# Shaping a minibinder against a Devosia VOC domain-containing protein

The starting design, a 94-residue minibinder, rests its third strand and first helix against a VOC domain-containing protein from Devosia.

Target sequence: MPVIERVLYNILSSDIGKSASFYRHLGNFDKIYTSDWYIVLAVPEHVGFQLGIIAANSEYTPKEVRGTPAGGYLTLVVDDVHAAVERARAMDAAVIQEPVALGYGQTQALIRDPDGNVVDVSTPTEKLARQT

Starting design: SDSDGDEIELEIKVERVKPGDPNRFRIELEIRVYRPDGKVIIMSFLLYATKDDDGEVSFDSKGFALIEEMLVIHDVAIPIEDLKEILAEEVLRQ

Backbone model:
Amino acid sequence: MPVIERVLYNILSSDIGKSASFYRHLGNFDKIYTSDWYIVLAVPEHVGFQLGIIAANSEYTPKEVRGTPAGGYLTLVVDDVHAAVERARAMDAAVIQEPVALGYGQTQALIRDPDGNVVDVSTPTEKLARQT
Amino acid sequence: SDSDGDEIELEIKVERVKPGDPNRFRIELEIRVYRPDGKVIIMSFLLYATKDDDGEVSFDSKGFALIEEMLVIHDVAIPIEDLKEILAEEVLRQ
């Protein structure tokens, strides 16, 4: 049986520096790899999940992933969704949905990144209640 | 030197993750590759290292996987074990 050794999710970007700045301004991402065509982000000291930001026109970008996204989205679970939304507004990011407590115990906001990808930013609702 | 004509420069910066923790380190590694045709490839990496009770240095394997993959993609001939030795020596100087 093959062993999965790590997980990396790539998003396409028309300006990888701008995209990396967006995600790093939302939360505590480190840039663990930087080049002119690819940036990889990870949470400090925990590099088991990696967010790749790949130039849409790079020769390394699969042709099959270009165009309209198909059925996936990124969720960032953060300690304070309200603070994350305020940081998104400071970057002039579109806020599609304000933080709303959902029935499964997350308070969720939806925003768009610089390329229009929908990003779910959520905080466990019980965690927010304890901050009062 | 190299067997392919590349000139490779490494820049390494090592810091403790926290001033009071002598065993965990943050490493910034920059690899610059000067091709014979004049192209320059610049790759910057961030990885973590731990020194155990015996003084042995180990690295986060997921961060090193990225280094290996990018060296292959860019056809850069750096022996990975030599790079690990260089980084471990820099950690031990802390």

The binder's Ser44 and Leu46 form backbone hydrogen bonds with target Thr34 and Ile32, pairing strand with strand. Its helix covers target Val40, Tyr33 and Trp37 and forms a salt bridge to Arg6.

All structures and outcomes here are computed, so every verdict on binding is a prediction from a model, not a measurement. Each variant makes several binder replacements in the baseline, the best design so far, which leaves individual effects uncertain.

## Variant 1

What do L66M, E69D and I73L do? Binder Leu66 touches target Ile32 and Val40, Glu69 pairs with Arg6, and Ile73 meets Trp37 and Tyr60.

Result: Predicted binding is about the same, and the baseline stays. Met66 trades target Ile32 for Tyr33, while Asp69 and Leu73 keep their partners. Conserved chemistry may explain the tolerance.

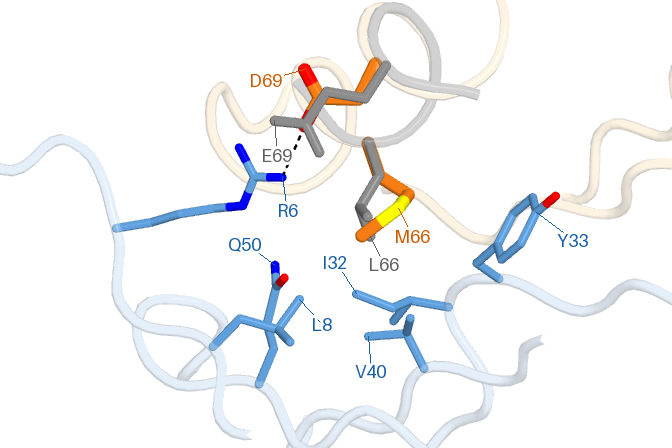
L66M and E69D near target Arg6, Ile32, Tyr33 and Val40, with old side chains gray, new ones orange and target residues blue. Only one of the repeated predictions is pictured each time, with dashes for its possible hydrogen bonds; the description keeps to bonds found in a majority of the models.

## Variant 2

How do T50K, G63Y and I73K fare? Binder Thr50 and Gly63 have no steady partners; Ile73 lies against target Trp37 and Tyr60.

Result: The variant is predicted to bind better and becomes the baseline. Tyr63 reaches target Ile32 and Val47, plausibly covering exposed hydrophobic surface. Lysine's long hydrocarbon stem suits the aromatic pair, which Lys73 still touches. Lys50 makes no steady contact.

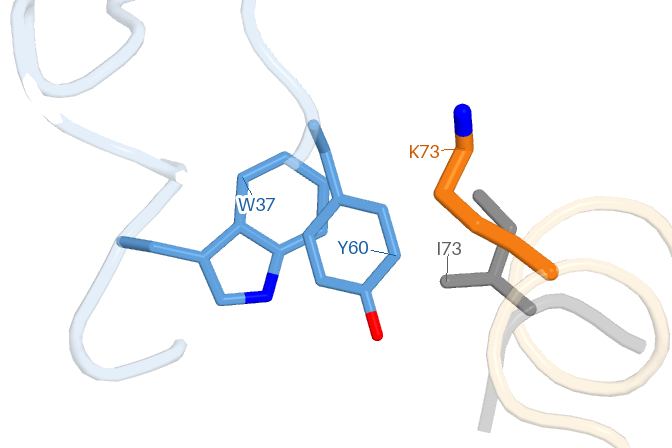
I73K beside target Trp37 and Tyr60.

## Variant 3

What follows from L46Y, L66I and K73F? Binder Leu46 touches target Asp30 and Ile32; Leu66 spans Ile32, Tyr33 and Val40; Lys73 meets Trp37 and Tyr60.

Result: Predicted binding is worse. Tyr46 shifts from target Asp30 to Lys31, and Ile66 keeps only Tyr33. Phe73 retains both partners, but binder Met70 loses Trp37, suggesting a less snug helix.

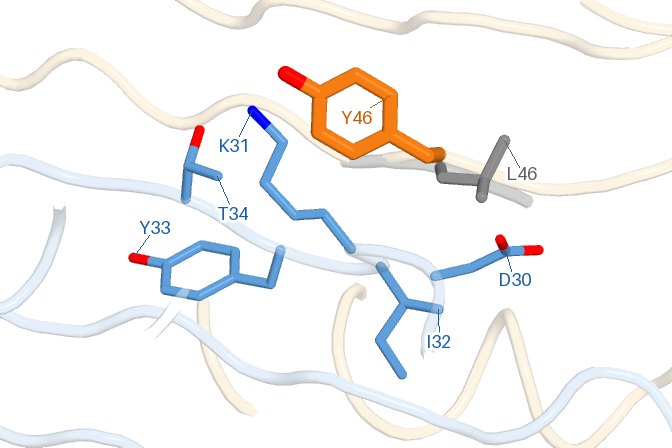
L46Y near target Asp30, Lys31 and Ile32.

## Variant 4

What about L46M, L66Y and M70V? Both binder leucines touch target Ile32, and Met70 nestles against Tyr33, Trp37 and Tyr38.

Result: This variant is predicted to bind much worse, with no reliable placement on the target. Tyrosine could crowd the interface and valine could fall short of the rings, but both are conjectures.

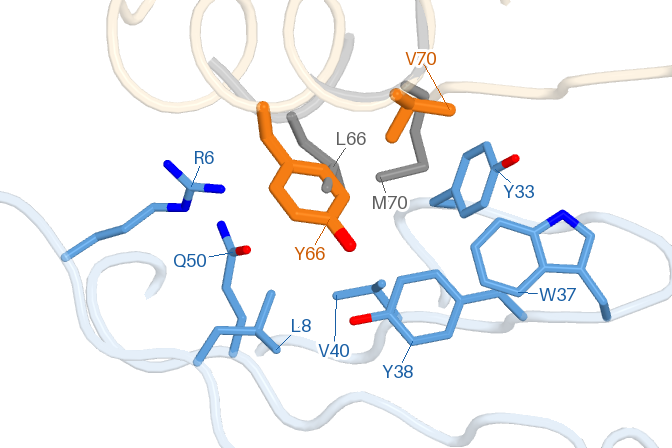
L66Y and M70V laid onto the baseline's pose, near target Tyr33, Trp37, Tyr38 and Val40.

## Variant 5

How does the design take F45W, L46V and Y63H? Binder Phe45 touches target Tyr33, Leu46 meets Asp30 and Ile32, and Tyr63 covers Ile32 and Val47.

Result: Binding is predicted to be much worse. Trp45 keeps target Tyr33, but Val46 loses Asp30 and His63 loses Ile32. The smaller side chains may leave gaps.

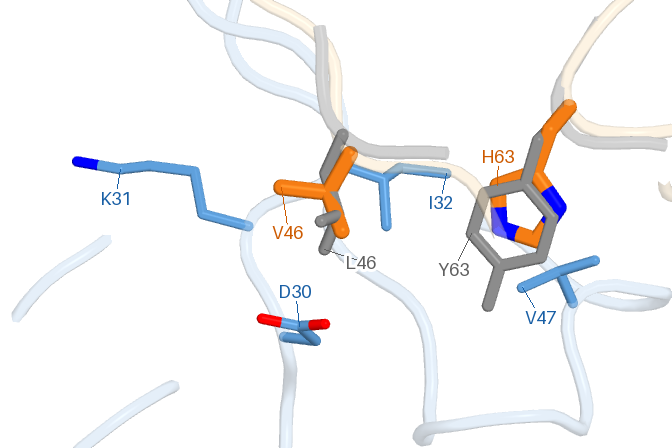
L46V and Y63H near target Asp30, Ile32 and Val47.

## Variant 6

Where do L46H, K62N and K73F lead? Binder Leu46 lies on target Asp30 and Ile32, Lys62 on Val47 and Gly48, and Lys73 on Trp37 and Tyr60.

Result: The model predicts worse binding, despite new hydrogen bonds from His46 to target Lys31 and Asn62 to Gln50. Position 46 loses its packing. As in variant 3, binder Met70 and His74 lose contacts with target Trp37, hinting that Phe73 disturbs its neighbors.

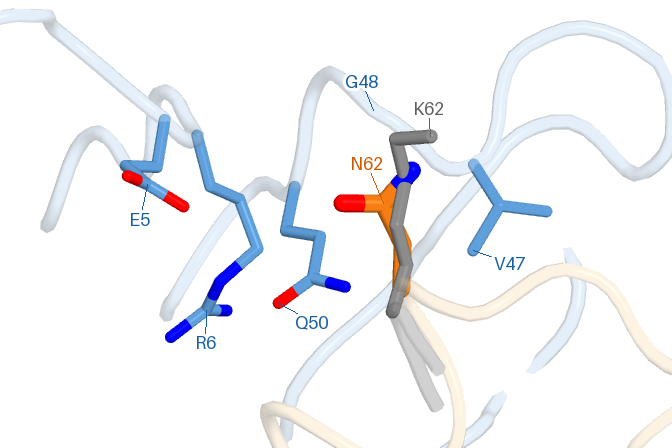
K62N near target Arg6, Val47, Gly48 and Gln50.

## Variant 7

What happens with S61R, A65L and H74Q? Binder Ser61 has no steady partner, Ala65 grazes target Arg6, and His74 hydrogen-bonds to Trp37 and Tyr60.

Result: Better predicted binding makes this the baseline. Arg61 forms a salt bridge with target Glu5, and Leu65 rests against Glu5 and Arg6. Engaging that loop probably outweighs Gln74's faint contact with the rings.

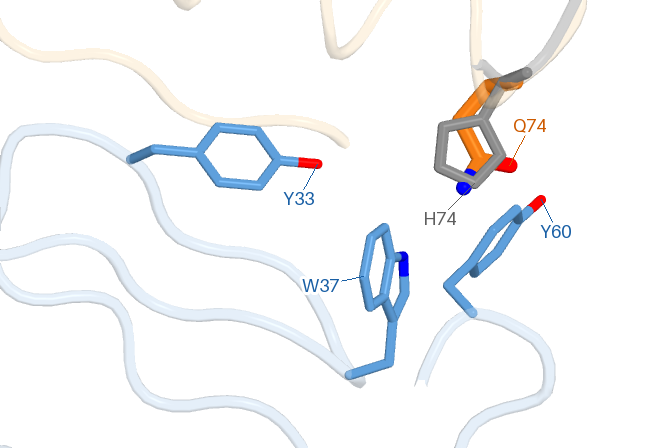
H74Q near target Trp37 and Tyr60.

## Variant 8

How do L46M, Y63A and Q74H compare? Binder Leu46 now touches target Asp30 and Lys31, Tyr63 covers Val47, and Gln74 brushes Trp37 and Tyr60.

Result: The variant is predicted to bind much worse. Met46 reaches target Ile32 and His74 hydrogen-bonds to Trp37, but Ala63 and binder Lys62 both lose Val47. Uncovering that valine is a likely cost.

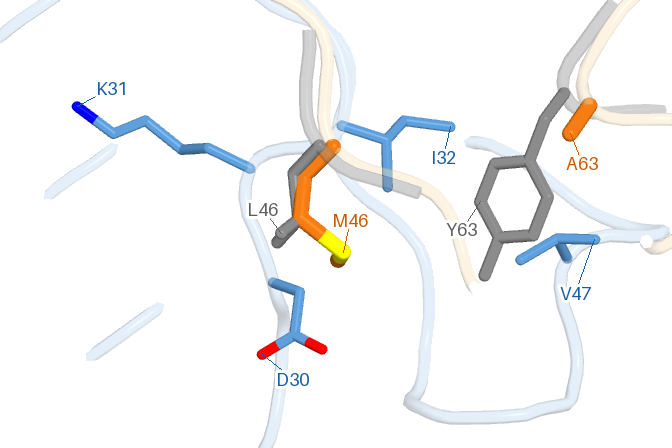
L46M and Y63A near target Asp30, Ile32 and Val47.

## Variant 9

What comes of S44N, D60H and M70F? Binder Ser44 pairs with target Thr34 through the backbone, Asp60 touches Val47, and Met70 meets Tyr33 and Tyr38.

Result: Much worse binding is predicted, and the model finds no dependable arrangement of the complex, so contacts cannot explain the drop.

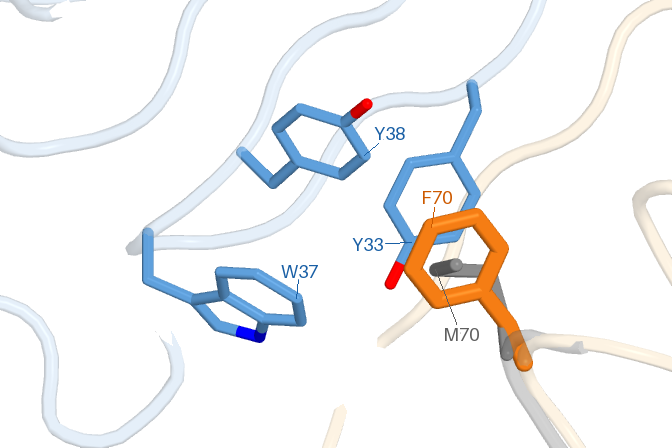
M70F near target Tyr33, Trp37 and Tyr38.

## Variant 10

What do L46I, R61Y and L65Y bring? Binder Leu46 touches target Asp30 and Lys31, Arg61 pairs with Glu5, and Leu65 meets Glu5 and Arg6.

Result: Predicted binding is much worse. Ile46 keeps only its backbone bond, and Tyr61 has no steady partner. Tyr65 hydrogen-bonds to target Glu5, apparently too little to offset the lost salt bridge and packing.

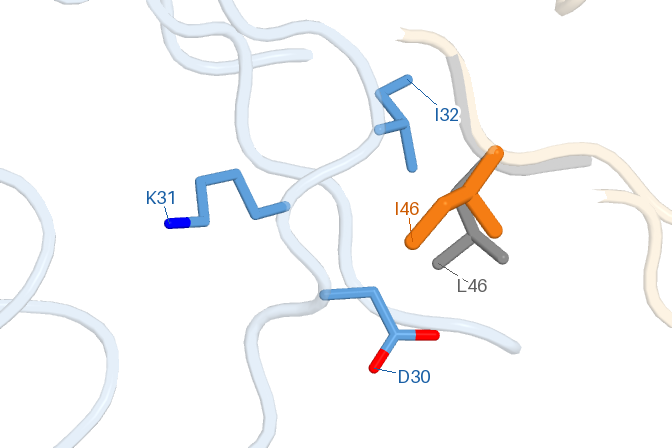
L46I near target Asp30, Lys31 and Ile32.

## Variant 11

What is the effect of R24N, L65K and L66F? Binder Arg24 began paired with target Glu45; Leu65 touches Glu5 and Arg6, and Leu66 meets Arg6, Ile32 and Val40.

Result: This combination is predicted to bind much worse. Asn24 loses the salt bridge, Lys65 only skims target Glu5, and Phe66 lies on Tyr33 and Val40. Binder Asp60 and Lys62 lose target Val47, perhaps because the bulkier ring displaces the helix.

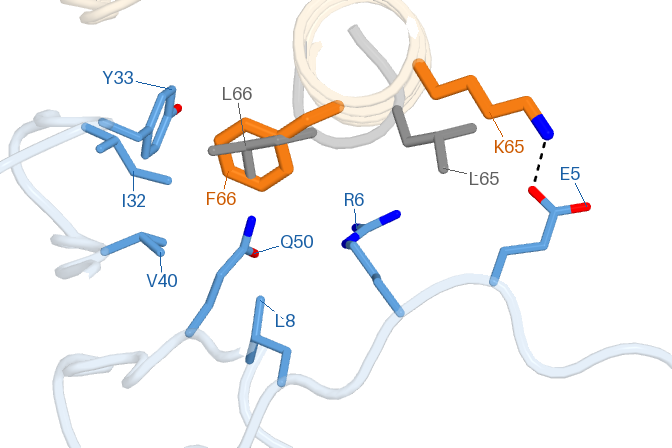
L66F and L65K near target Glu5, Arg6, Tyr33 and Val40.

## Variant 12

How do F45T, D60I and Y63W perform? Binder Phe45 lies against target Tyr33, while Asp60 and Tyr63 touch Val47.

Result: The prediction is for much worse binding. Trp63 adds target Ile32, but Ile60 loses Val47, and Thr45 exchanges Tyr33 for a hydrogen bond to Ile32's backbone. Lost aromatic packing may contribute, as may binder Tyr48's broken bond to target Asp30.

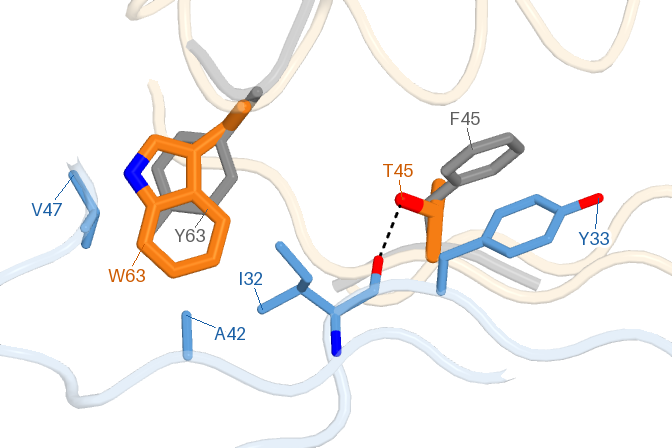
Y63W and F45T near target Ile32, Tyr33 and Val47.

## Variant 13

What changes with L46A, L66I and M70F? Binder Leu46 touches target Asp30 and Lys31; Leu66 meets Arg6, Ile32 and Val40; Met70 lies on Tyr33 and Tyr38.

Result: Binding is predicted to be much worse, although Phe70 adds target Trp37. Ala46 retains only its backbone bond, and Ile66 loses Val40, as in variant 3. Isoleucine's branching near the backbone may suit this spot poorly.

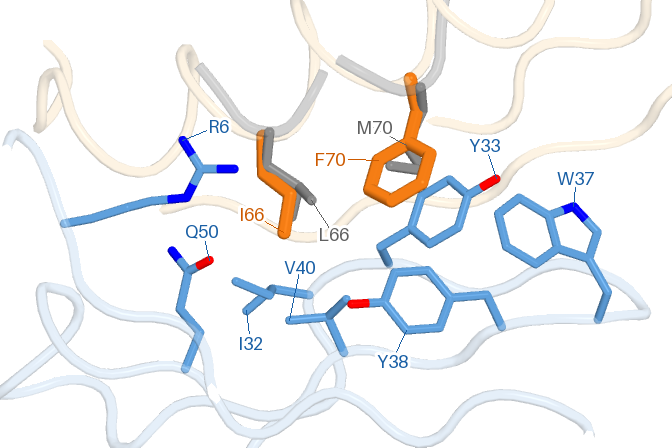
L66I and M70F near target Ile32, Tyr33, Trp37 and Val40.

## Variant 14

What results from D37S, L46M and K62Q? Binder Asp37 has no steady partner, Leu46 touches target Asp30 and Lys31, and Lys62 meets Val47 and Gly48.

Result: The variant is predicted to bind better and takes over as baseline. Gln62 keeps both partners and hydrogen-bonds to target Glu5's backbone; shedding a positive charge near Arg6 may also help. Met46 covers Asp30 and Ile32, but it also appears in variants 4 and 8, so it guarantees no gain. Ser37 makes no steady contact.

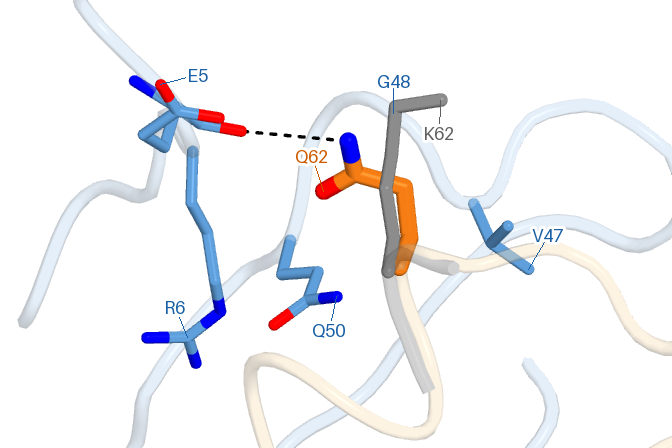
K62Q near target Glu5, Arg6, Val47 and Gly48.

## Variant 15

How about R61M, L65N and Q74D? Binder Arg61 pairs with target Glu5, Leu65 touches Glu5 and Arg6, and Gln74 now hydrogen-bonds to Tyr60.

Result: Worse binding is predicted. Uncharged Met61 cannot form the salt bridge, Asn65 only grazes target Arg6, and the shorter Asp74 hardly reaches Tyr60. Both ends of the helix appear looser.

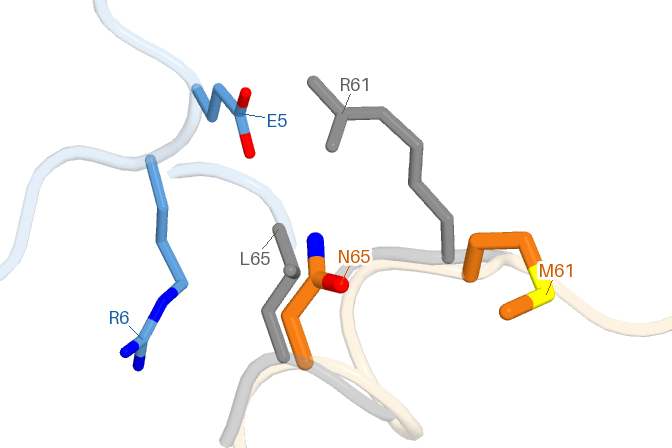
L65N and R61M near target Glu5 and Arg6.

## Variant 16

What do L65F, E69K and M70Q yield? Binder Leu65 touches target Glu5 and Arg6, Glu69 pairs with Arg6, and Met70 meets Tyr33, Trp37 and Tyr38.

Result: The design is predicted to bind much worse. Phe65 keeps its partners, and Gln70 hydrogen-bonds to target Tyr33 but loses Trp37. Lys69 swaps a salt bridge for like charges near Arg6, a probable penalty.

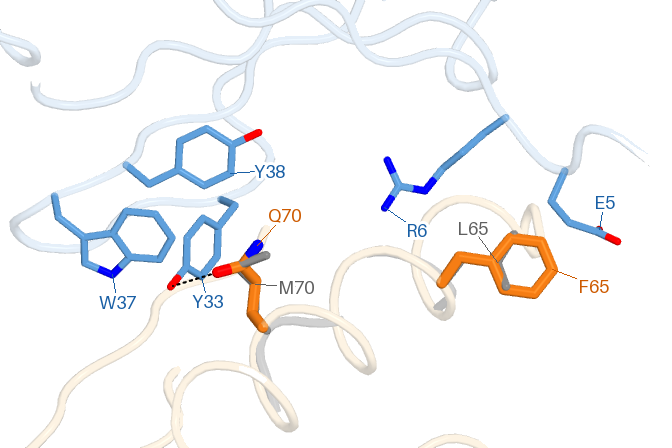
M70Q and L65F near target Glu5, Arg6, Tyr33 and Trp37.

## Variant 17

Where do I42T, M43V and Y48N leave the design? Binder Ile42 brushes target Thr34 and Ser35, Met43 touches Tyr33, and Tyr48 hydrogen-bonds to Asp30.

Result: Predicted binding is worse. Thr42 and Val43 keep their partners, but Asn48 seems too short to hold the bond to target Asp30.

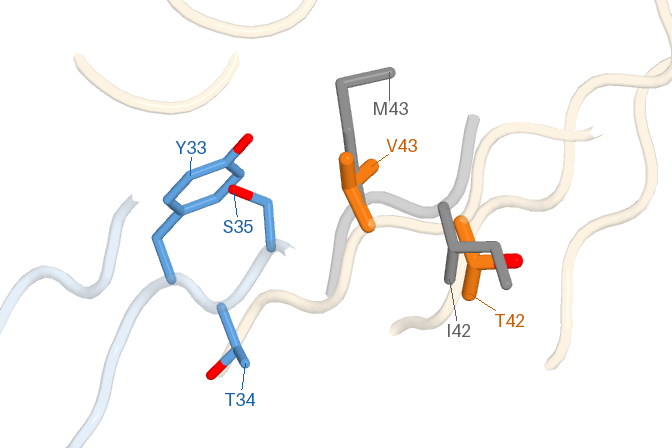
M43V and I42T near target Tyr33, Thr34 and Ser35.

## The best design

Variant 14, which also carries the replacements of variants 2 and 7, is the best overall. It is predicted to bind much better than the start, with a confidently modeled interface.

Final design: SDSDGDEIELEIKVERVKPGDPNRFRIELEIRVYRPSGKVIIMSFMLYAKKDDDGEVSFDRQYFLLIEEMLVKQDVAIPIEDLKEILAEEVLRQ

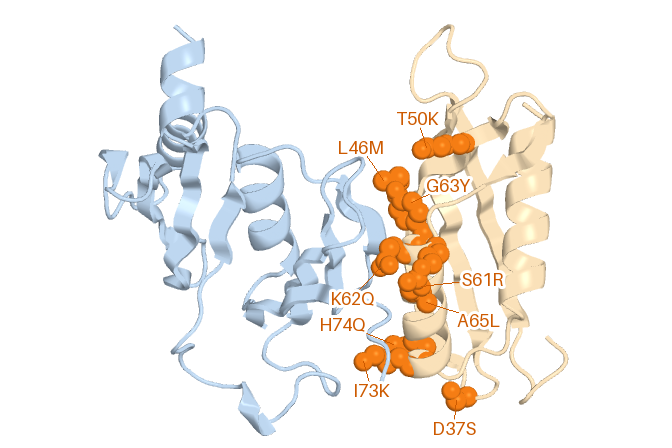
The final complex, with the target pale blue, the binder pale orange and side chains that differ from the start as orange spheres.

## What this target wants

The predictions favor a paired strand beside a close-fitting helix. On the binder's strand, positions 44 and 46 bond to the backbone of target Thr34 and Ile32. Met43 and Phe45 give target Tyr33 hydrophobic cover, methionine or leucine suits 46, and Tyr48 reaches target Asp30.

On the binder's helix, they favor complementary charges: Arg61 for target Glu5 and an acid at 69 for Arg6. Gln62 adds a hydrogen bond, Tyr63 covers target Val47, and Leu65 shields Glu5 and Arg6. Flexible hydrophobic side chains, Leu66 and Met70, fit over target Val40 and the nearby rings, while Lys73 and Gln74 engage the Trp37 and Tyr60 patch.

The predictions disfavor combinations that shrink binder positions 46, 48 or 63, put rings at 66, 70 or 73, place isoleucine at 66, or remove the helix's salt bridges. New hydrogen bonds seldom appear to repay lost packing.